Mutations in an antibody Fv designed against a MIP18 family-like protein

The target was a MIP18 family-like domain-containing protein from unclassified Euryarchaeota, or possibly one domain of it.

Target sequence: MSRKKVSVQRRLASLIQKWEDPHGVPLTDMIQKLDIDDDARVHIGIQPSRPHCACCLFDLESLQNRIRETKGVLSVQITVFGVPDAERWTRALSN

Starting Fv: VH: QITLKESGPTLVKPTQTLTLTCTFSGFSPTNGNHVDSWIRQPPGKALEWLALILPNGRTGNNPSLKSRLTVTKDTSKNQVVLTMTNMDPVDTATYYCARMDDPPAFEYWGQGTLVTVSS VL: DIQMTQSPSSLSTSVGDRVTITCRASQGVGFLLAWYQQKPGKAPKLLIYEVSNLHSGVASRFSGSGSGTDFTFTISSLQPEDVATYFCQQAKNGTVTFGQGTKLEIK

Structure prediction before any mutation:
């Protein structure tokens, strides 16, 4: 495991453990999968706490920006699961 | 009846701090899914987004104005407050508050308040 | 930072004409693209959200389309009450940007 990947994992773990959505739900409860490759490409699968929630979508955009700004992260992609609009929200969060 | 109402000073001197309050009424008390925003419009010019705030107090800001802006929320009063420091005559504009809920677009707007910045 | 450029800046046409306004983003903006109508002295009014969905109570002569960086707003048959300035708006990456507006008049 590269030093870059280990440093990124440590920084993201700290971020993830503190993050709550707009309704007070911990991010750790919403993560369905988390993958960080050796080049520090980050992919997170998230089930939002509520469907049809503008604030939840904007919070995921904020989270994605915060991860993108984390030292050492090459890229980030959030994939949304488990709500009716999951595909549309994933497109909104895609580059 | 759903309403948003901007309140605060209409005349501010250069270098002073502007504080505006948006009061929300007529919304369901059980729904906290909203994004609240401040948007301004100089006379005869385009809309300029200033900032947004989520129900938990997390904010987003226009990067060009970020150092001058603070947005806070008082949920017990159904209010969102904009503070903008170091006002200048170029900041003369109508200031709007707006809300999105579902859909993720600004469905609700206040009537706006004209703030004039002059000596 | 995403810039939104509207075309044309102003338009004067006749009642019954088809009106087309375009909005171009400096980079791809996904589906959080909306159109607003603003009459003098009034706040903007939401017409279309998510590119093509008509907001509740909005007349069916209004429509939107597009993807990626290029978006179009259409009035199928212009009515006198449609005299206004029209704005597009994007919300990608947690920031909001409006187009500069298109002033629509009847000649």
């Amino acid at each position: 495991m590269s030093r870059k990947k280990v440093s990124v994992q440590r920084r993201l773990a700290s971020l993830i453990q503190k993050w709550e959505d707009p309704h007070g739900v911990p991010l750790t409860d919403m993560i369905q999968k988390l993958d960080i490759d050796d080049d520090a490409r980050v992919h997170i699968g998230i089930q939002p706490s509520r469907p049809h929630c503008a604030c939840c979508l904007f919070d995921l955009e904020s989270l994605q920006n915060r991860i993108r700004e984390t030292k050492g992260v090459l890229s980030v992609q959030i994939t949304v699961f488990g709500v009716p609009d999951a595909e549309r929200w994933t497109r909104a969060l895609s580059n | 009846q759903i309403t948003l109402k901007e309140s605060g000073p209409t005349l501010v001197k250069p270098t002073q701090t502007l504080t505006l309050t948006c009061t929300f009424s007529g919304f369901s008390p059980t729904n906290g899914n909203h994004v609240d925003s401040w948007i301004r419009q100089p006379p005869g010019k385009a809309l300029e987004w200033l900032a947004l705030i989520l129900p938990n107090g997390r904010t987003g800001n226009n990067p060009s104005l970020k150092s001058r802006l603070t947005v806070t929320k008082d949920t017990s009063k159904n209010q969102v407050v904009l503070t903008m420091t170091n006002m200048d005559p170029v900041d003369t504009a109508t200031y709007y508050c707006a809300r999105m809920d579902d859909p993720p677009a600004f469905e609700y707007w206040g009537q706006g308040t004209l703030v004039t910045v002059s000596s | 930072d995403i810039q939104m450029t509207q075309s044309p800046s102003s338009l004067s046409t006749s009642v019954g004409d088809r009106v087309t306004i375009t909005c171009r983003a400096s980079q791809g903006v996904g589906f959080l693209l909306a159109w607003y109508q603003q009459k003098p002295g009034k706040a903007p009014k939401l017409l279309i959200y998510e590119v093509s969905n008509l907001h509740s109570g909005v007349a069916s002569r209004f429509s939107g389309s597009g993807s990626g960086t290029d978006f179009t707003f259409t009035i199928s048959s212009l009515q006198p009450e449609d005299v206004a300035t029209y704005f597009c708006q994007q919300a990608k990456n947690g920031t909001v940007t409006f187009g500069q507006g298109t002033k629509l008049e009847i000649k």

The site comprised a helical surface around Ala54, Cys55, Leu57, Phe58 and Asp59, a second helical stretch from Arg88 to Ala92, and loops that included Trp19 to His23 and Arg50 to Cys53. Antibody residues are marked HC (heavy chain) or LC (light chain), and unmarked residues belong to the target. Numbering is sequential along each chain.

All structures and binding outcomes were computational predictions, and none was measured. Each trial was compared with its parent, the best design up to that point.

(1) HC p.Asn33Leu with HC p.Leu54His was expected to hurt greatly, and the parent was kept. HC Asn33 had hydrogen-bonded to Arg50, rested against Cys53 and formed a backbone hydrogen bond with Cys55, while HC Leu54 had covered Cys55, Phe58 and Asp59. The mutant could not be placed reliably on the target, so its contacts were unknown. Removing a polar partner for Arg50 and adding polarity near Phe58 were both plausible costs.

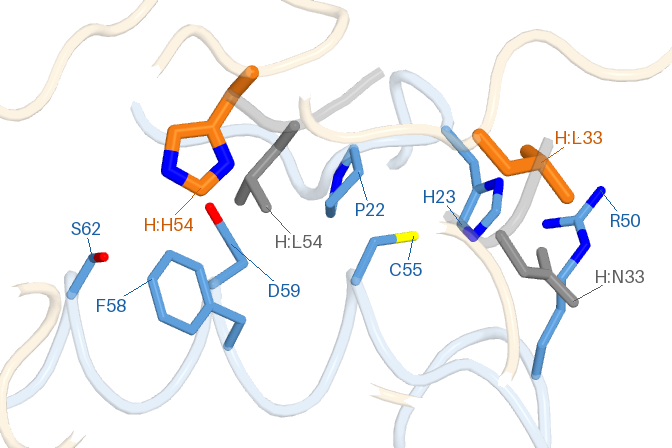
HC p.Asn33Leu and HC p.Leu54His with Arg50, Cys55, Phe58 and Asp59, showing old side chains in gray, new ones in orange and target residues in blue. Each close-up shows one of several predicted models, with close polar atoms joined by dashes; only those that persist from model to model count as bonds in the text.

(2) Combining HC p.Asn33Leu, HC p.Arg58Val and LC p.Phe31Glu was also expected to hurt severely, and the set was dropped. In the parent, HC Arg58 lay against Trp19, hydrogen-bonded to the Glu20 backbone and formed a salt bridge with Asp59; LC Phe31 contacted Arg88 and Ala92. No dependable complex emerged. Leucine and valine could not supply the former side-chain hydrogen bonds, but no single mutation could be blamed.

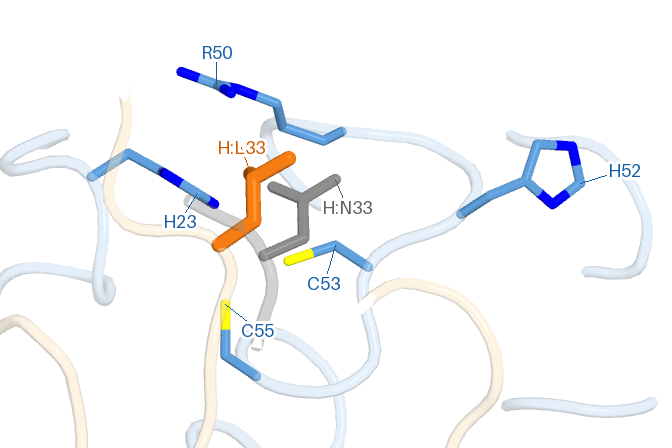
HC p.Asn33Leu beside Arg50, His52, Cys53 and Cys55.

(3) On its own, HC p.Asn56Tyr was expected to hurt greatly and was rejected. The asparagine, in CDR-H2, had hydrogen-bonded to the Asp21 backbone and nestled against Pro22. The mutant's binding mode was uncertain, but a bulky ring probably fitted poorly where a short amide had met the target's main chain.

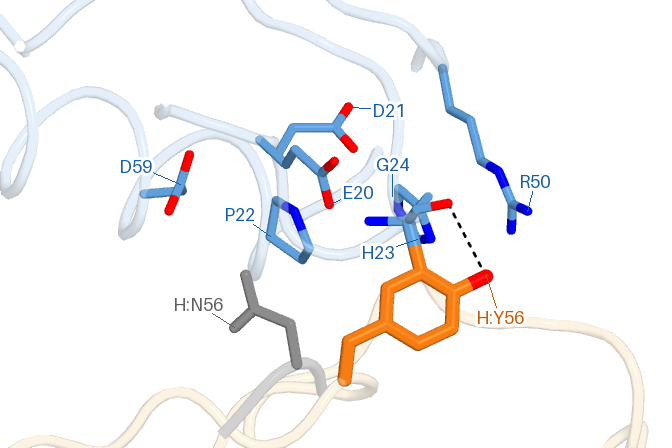
HC p.Asn56Tyr beside the target loop from Glu20 to Gly24.

(4) LC p.Asn93Asp was expected to make little difference, so the parent stood. The backbone hydrogen bond from this CDR-L3 position switched from Asn65 to Glu61. Reliance on the antibody's main chain may explain why a side chain of similar size was tolerated.

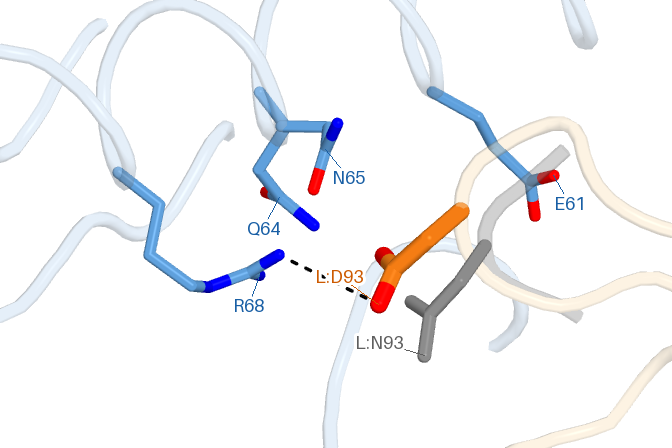
LC p.Asn93Asp with Glu61, Gln64, Asn65 and Arg68.

(5) HC p.Arg58Ser was expected to hurt and was not retained. Serine kept none of the arginine's contacts with Trp19, Glu20 and Asp59, presumably lacking both reach and charge. HC Leu54 also lost contact with Phe58 and Asp59, and LC Gly94 lost its backbone bond to Glu61, although LC Asn93 gained packing against Asn65.

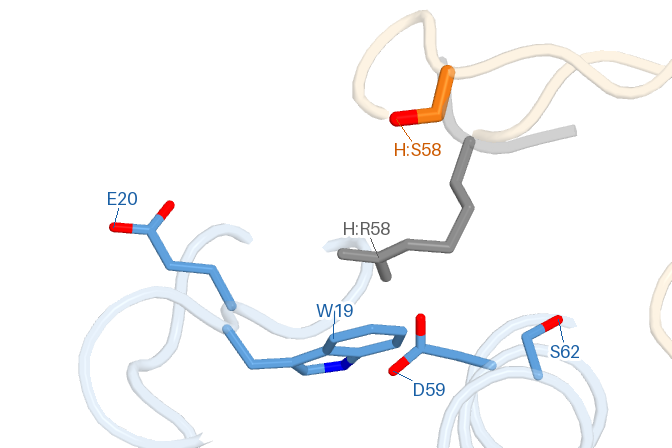
HC p.Arg58Ser with Trp19, Glu20, Asp59 and Ser62.

(6) Together, HC p.Pro104Tyr and LC p.Lys92Ser were expected to help, and this design became the parent. In CDR-H3, proline had only grazed Ala54, whereas tyrosine lay against Ala54, Leu57 and Trp89 and hydrogen-bonded to Trp89. LC Ser92 traded the lysine's bonds to the Ala92 and Ser94 backbone for one to Asn95. LC Phe31 gained contact with Leu57, while HC Asp102 lost its packing against His52. The tyrosine ring, bridging two helical stretches, seemed the likelier contributor, although it was not tested alone.

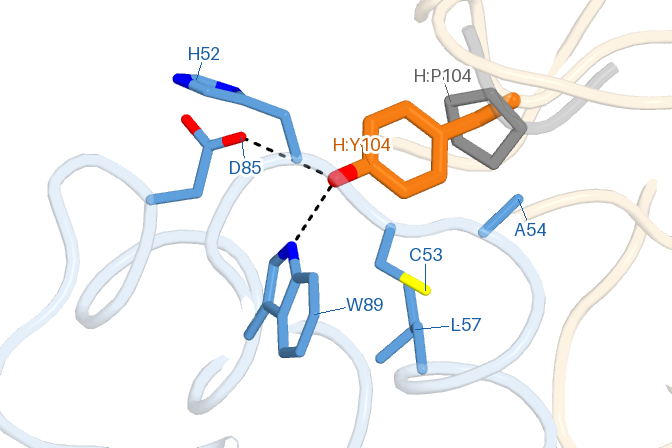
HC p.Pro104Tyr with Ala54, Leu57, Asp85 and Trp89.

(7) The set of HC p.Asn33Phe, HC p.Met100Phe and LC p.Ala91Trp was expected to hurt and was discarded. HC Phe33 touched His23 and Arg50 without the asparagine's hydrogen bonds. HC Phe100 kept Ala54 but lost Phe58, while LC Trp91 kept Phe58 and added a hydrogen bond to Glu61. Packing of HC Val35 against Ala54 and of HC Tyr104 against Leu57 and Trp89 disappeared, suggesting that the added bulk disturbed the overall fit.

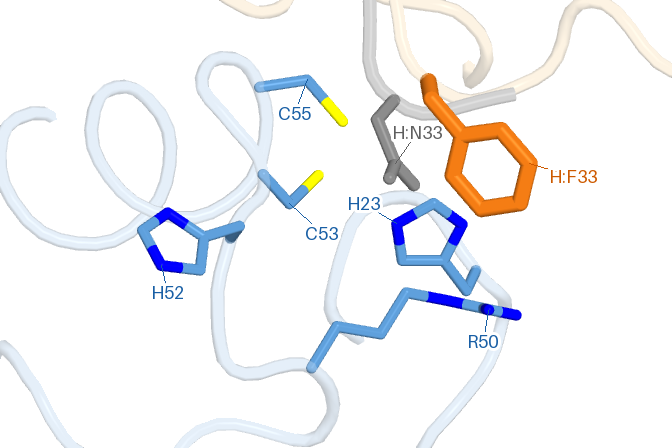
HC p.Asn33Phe with His23, Arg50, Cys53 and Cys55.

(8) HC p.Asn33Asp, HC p.Asp102Gly and the reversion LC p.Ser92Lys were jointly expected to help, and all were carried forward. HC Asp33 formed a salt bridge with Arg50 in place of a hydrogen bond and stayed against Cys53, though the backbone bond to Cys55 was lost. HC position 102 only brushed His52 before and after. LC Lys92 bonded to the Ser94 backbone instead of Asn95. Charge pairing with Arg50 offered a reasonable explanation, but its share could not be separated.

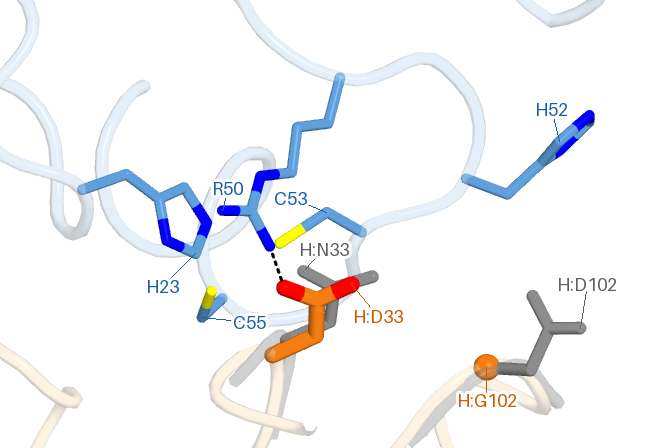
HC p.Asn33Asp and HC p.Asp102Gly with Arg50, His52 and Cys53.

(9) HC p.Asp33Tyr was expected to hurt, leaving the parent in place. Tyrosine packed against His23 and Cys53 but gave up the salt bridge to Arg50. This single mutation suggested that negative charge served this CDR-H1 position better than aromatic surface.

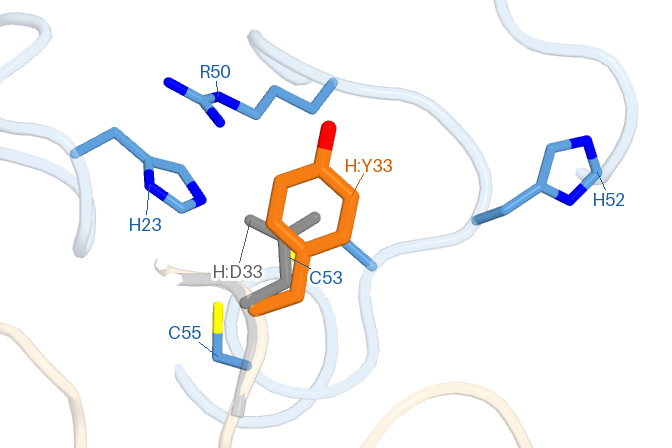
HC p.Asp33Tyr beside His23, Arg50 and Cys53.

(10) In combination, HC p.His34Gln, HC p.Pro55Gln and LC p.Glu50Arg were expected to hurt badly, and none was kept. HC position 34 remained marginal to Cys55, while HC Gln55 lost the proline's close fit against Pro22 and Cys55. LC Arg50 merely skimmed His52, and the salt bridge to Arg88 was gone, perhaps replaced by repulsion. Hydrogen bonds from HC Asn56 to Asp21 and from HC Tyr104 to Trp89 also vanished, although that tyrosine gained contact with Cys53.

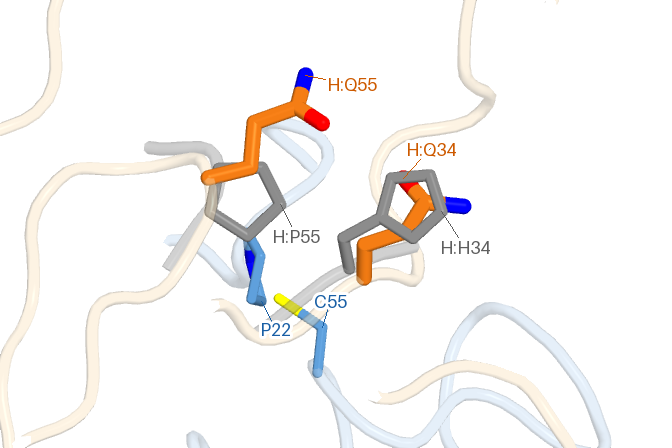
HC p.Pro55Gln and HC p.His34Gln with Pro22 and Cys55.

(11) HC p.Gly60Ser with HC p.Pro103Ile was expected to change little, and the parent was retained. Neither original residue had a persistent target contact. HC Ser60 still had none, HC Ile103 scarcely reached Ala54, and HC Met100 lost its contact with Ala54. Both mutated positions appeared peripheral.

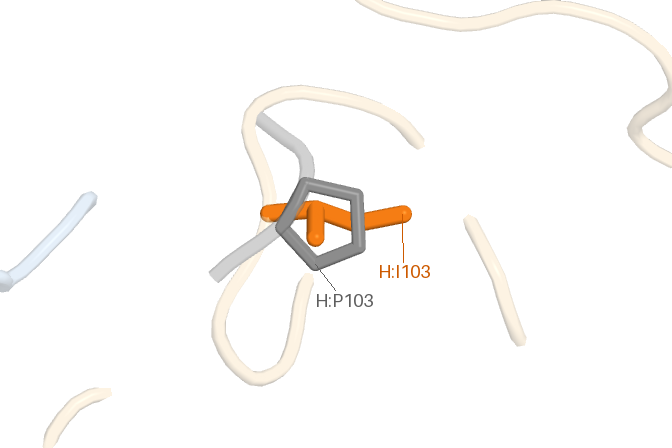
HC p.Pro103Ile, with no target residue near enough to be drawn.

(12) Pairing HC p.Arg58Lys with LC p.Ala91Asn was expected to hurt, and the pair was set aside. Lysine preserved the bonds to Glu20 and Asp59 but not the packing against Trp19. LC Asn91 left Phe58 and hardly touched Glu61. HC Val35 and HC Met100 also lost Phe58, and HC Leu54 lost Asp59, while HC Tyr104 gained a hydrogen bond to Asp85. Poorer packing around either aromatic target residue could have accounted for the result.

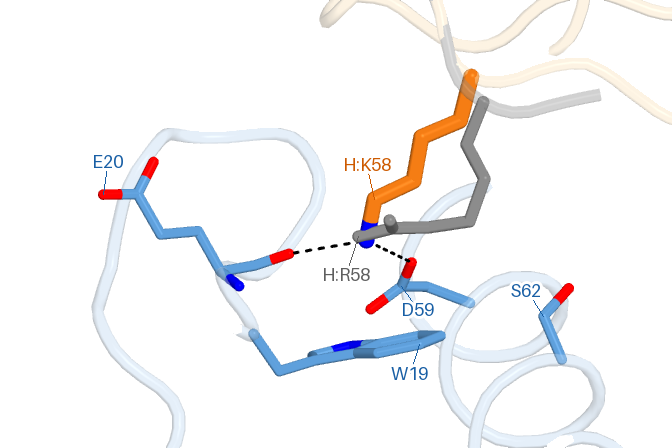
HC p.Arg58Lys with Trp19, Glu20, Asp59 and Ser62.

(13) LC p.Gly30Glu was expected to help and entered the parent. Glycine at this CDR-L1 position had made no lasting contact. Glutamate lay along Arg91 and Ala92 and formed a salt bridge with Arg91, apparently extending the interface to another positive charge on the target.

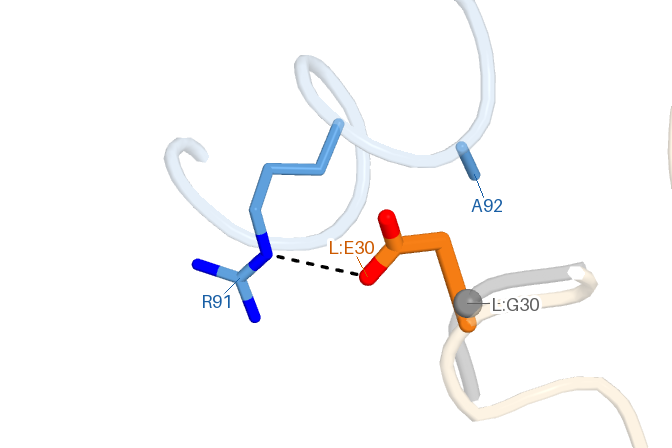
LC p.Gly30Glu beside Arg91 and Ala92.

(14) LC p.Lys92Met was expected to be roughly neutral, so lysine stayed. Methionine kept the packing against Ala92 but lost the hydrogen bond to the Ser94 backbone, which suggested that this bond contributed little on balance.

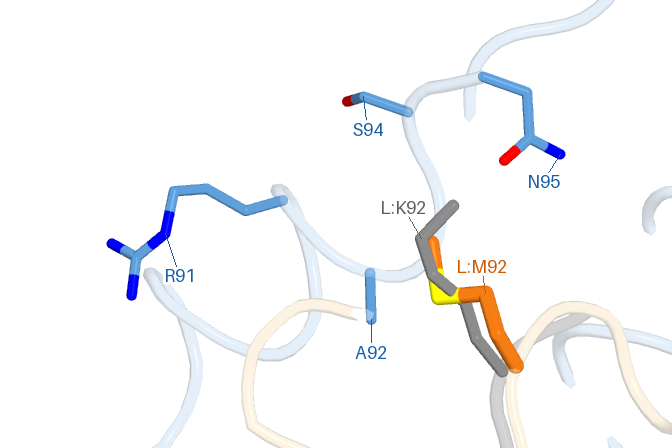
LC p.Lys92Met with Arg91, Ala92, Ser94 and Asn95.

(15) LC p.Phe31Ala together with LC p.Lys92Arg was expected to hurt and was not adopted. The phenylalanine had rested against Arg88 and Trp89, whereas alanine made only glancing contact with Arg88. LC Arg92 kept the lysine's contacts and added hydrogen bonds to the Arg91 and Ala92 backbone, and LC Glu30 gained a backbone bond to Arg88. The extra bonds apparently did not repay the loss of aromatic packing.

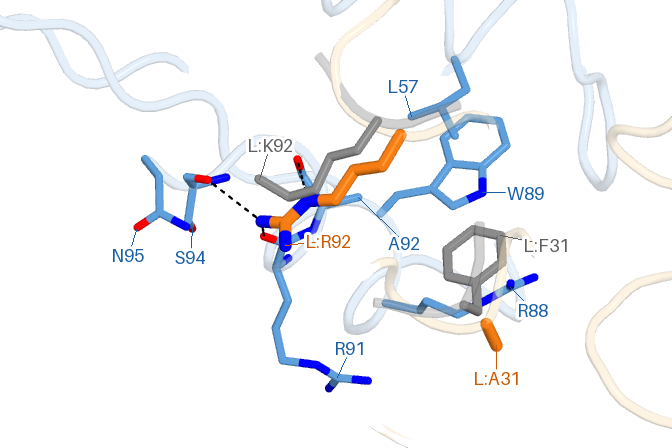
LC p.Lys92Arg and LC p.Phe31Ala with Arg88, Trp89, Arg91, Ala92 and Ser94.

(16) HC p.Asn56Met with HC p.Arg58Trp was expected to hurt greatly, and the parent was kept. Methionine spread over Pro22, His23 and Gly24 but lost the bond to the Asp21 backbone. Tryptophan retained the Glu20 backbone bond while losing Trp19 and the Asp59 salt bridge. HC Leu54 gained contact with Pro22, yet added nonpolar contact seemed a poor substitute for the polar interactions in this region.

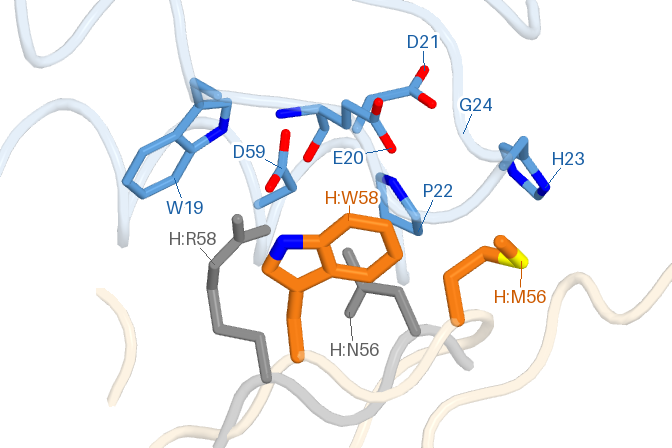
HC p.Asn56Met and HC p.Arg58Trp with Asp59 and the loop from Trp19 to Gly24.

The best design overall came from trial 13. It differed from the start by HC p.Asn33Asp, HC p.Asp102Gly, HC p.Pro104Tyr and LC p.Gly30Glu. Collectively these mutations were expected to help greatly, and the interface was modelled with confidence.

Final Fv: VH: QITLKESGPTLVKPTQTLTLTCTFSGFSPTNGDHVDSWIRQPPGKALEWLALILPNGRTGNNPSLKSRLTVTKDTSKNQVVLTMTNMDPVDTATYYCARMDGPYAFEYWGQGTLVTVSS VL: DIQMTQSPSSLSTSVGDRVTITCRASQGVEFLLAWYQQKPGKAPKLLIYEVSNLHSGVASRFSGSGSGTDFTFTISSLQPEDVATYFCQQAKNGTVTFGQGTKLEIK

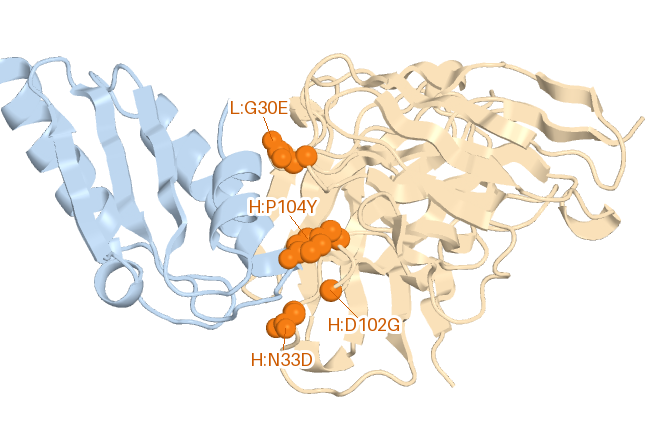
The final complex, with the target in pale blue, the antibody in pale orange and side chains that differ from the start as orange spheres.

The predictions favored a nonpolar core bordered by complementary charges. HC Val35, HC Leu52, HC Leu54 and HC Met100 covered the patch formed by Ala54, Cys55 and Phe58, with HC Pro55 against Pro22 and Cys55 and LC Leu32 against Leu57. Aromatic rings at HC 104 and LC 31 appeared to suit the surface around Trp89, although both were varied only alongside other mutations. Acidic residues at HC 33, LC 30 and LC 50 paired with Arg50, Arg91 and Arg88, respectively. Near the target's acidic residues, the preference was for a short amide at HC 56, bonding to the Asp21 backbone, and an arginine at HC 58, spanning Trp19, Glu20 and Asp59.

The predictions left some latitude at HC 60, HC 103, LC 92 and LC 93. They disfavored replacing HC Arg58 or putting large hydrophobic residues at HC 33 or HC 56. Designs that added bulk or polarity around Phe58, removed the ring at LC 31 or reversed the charge facing Arg88 were also predicted to bind less well, though that evidence came from combined mutations.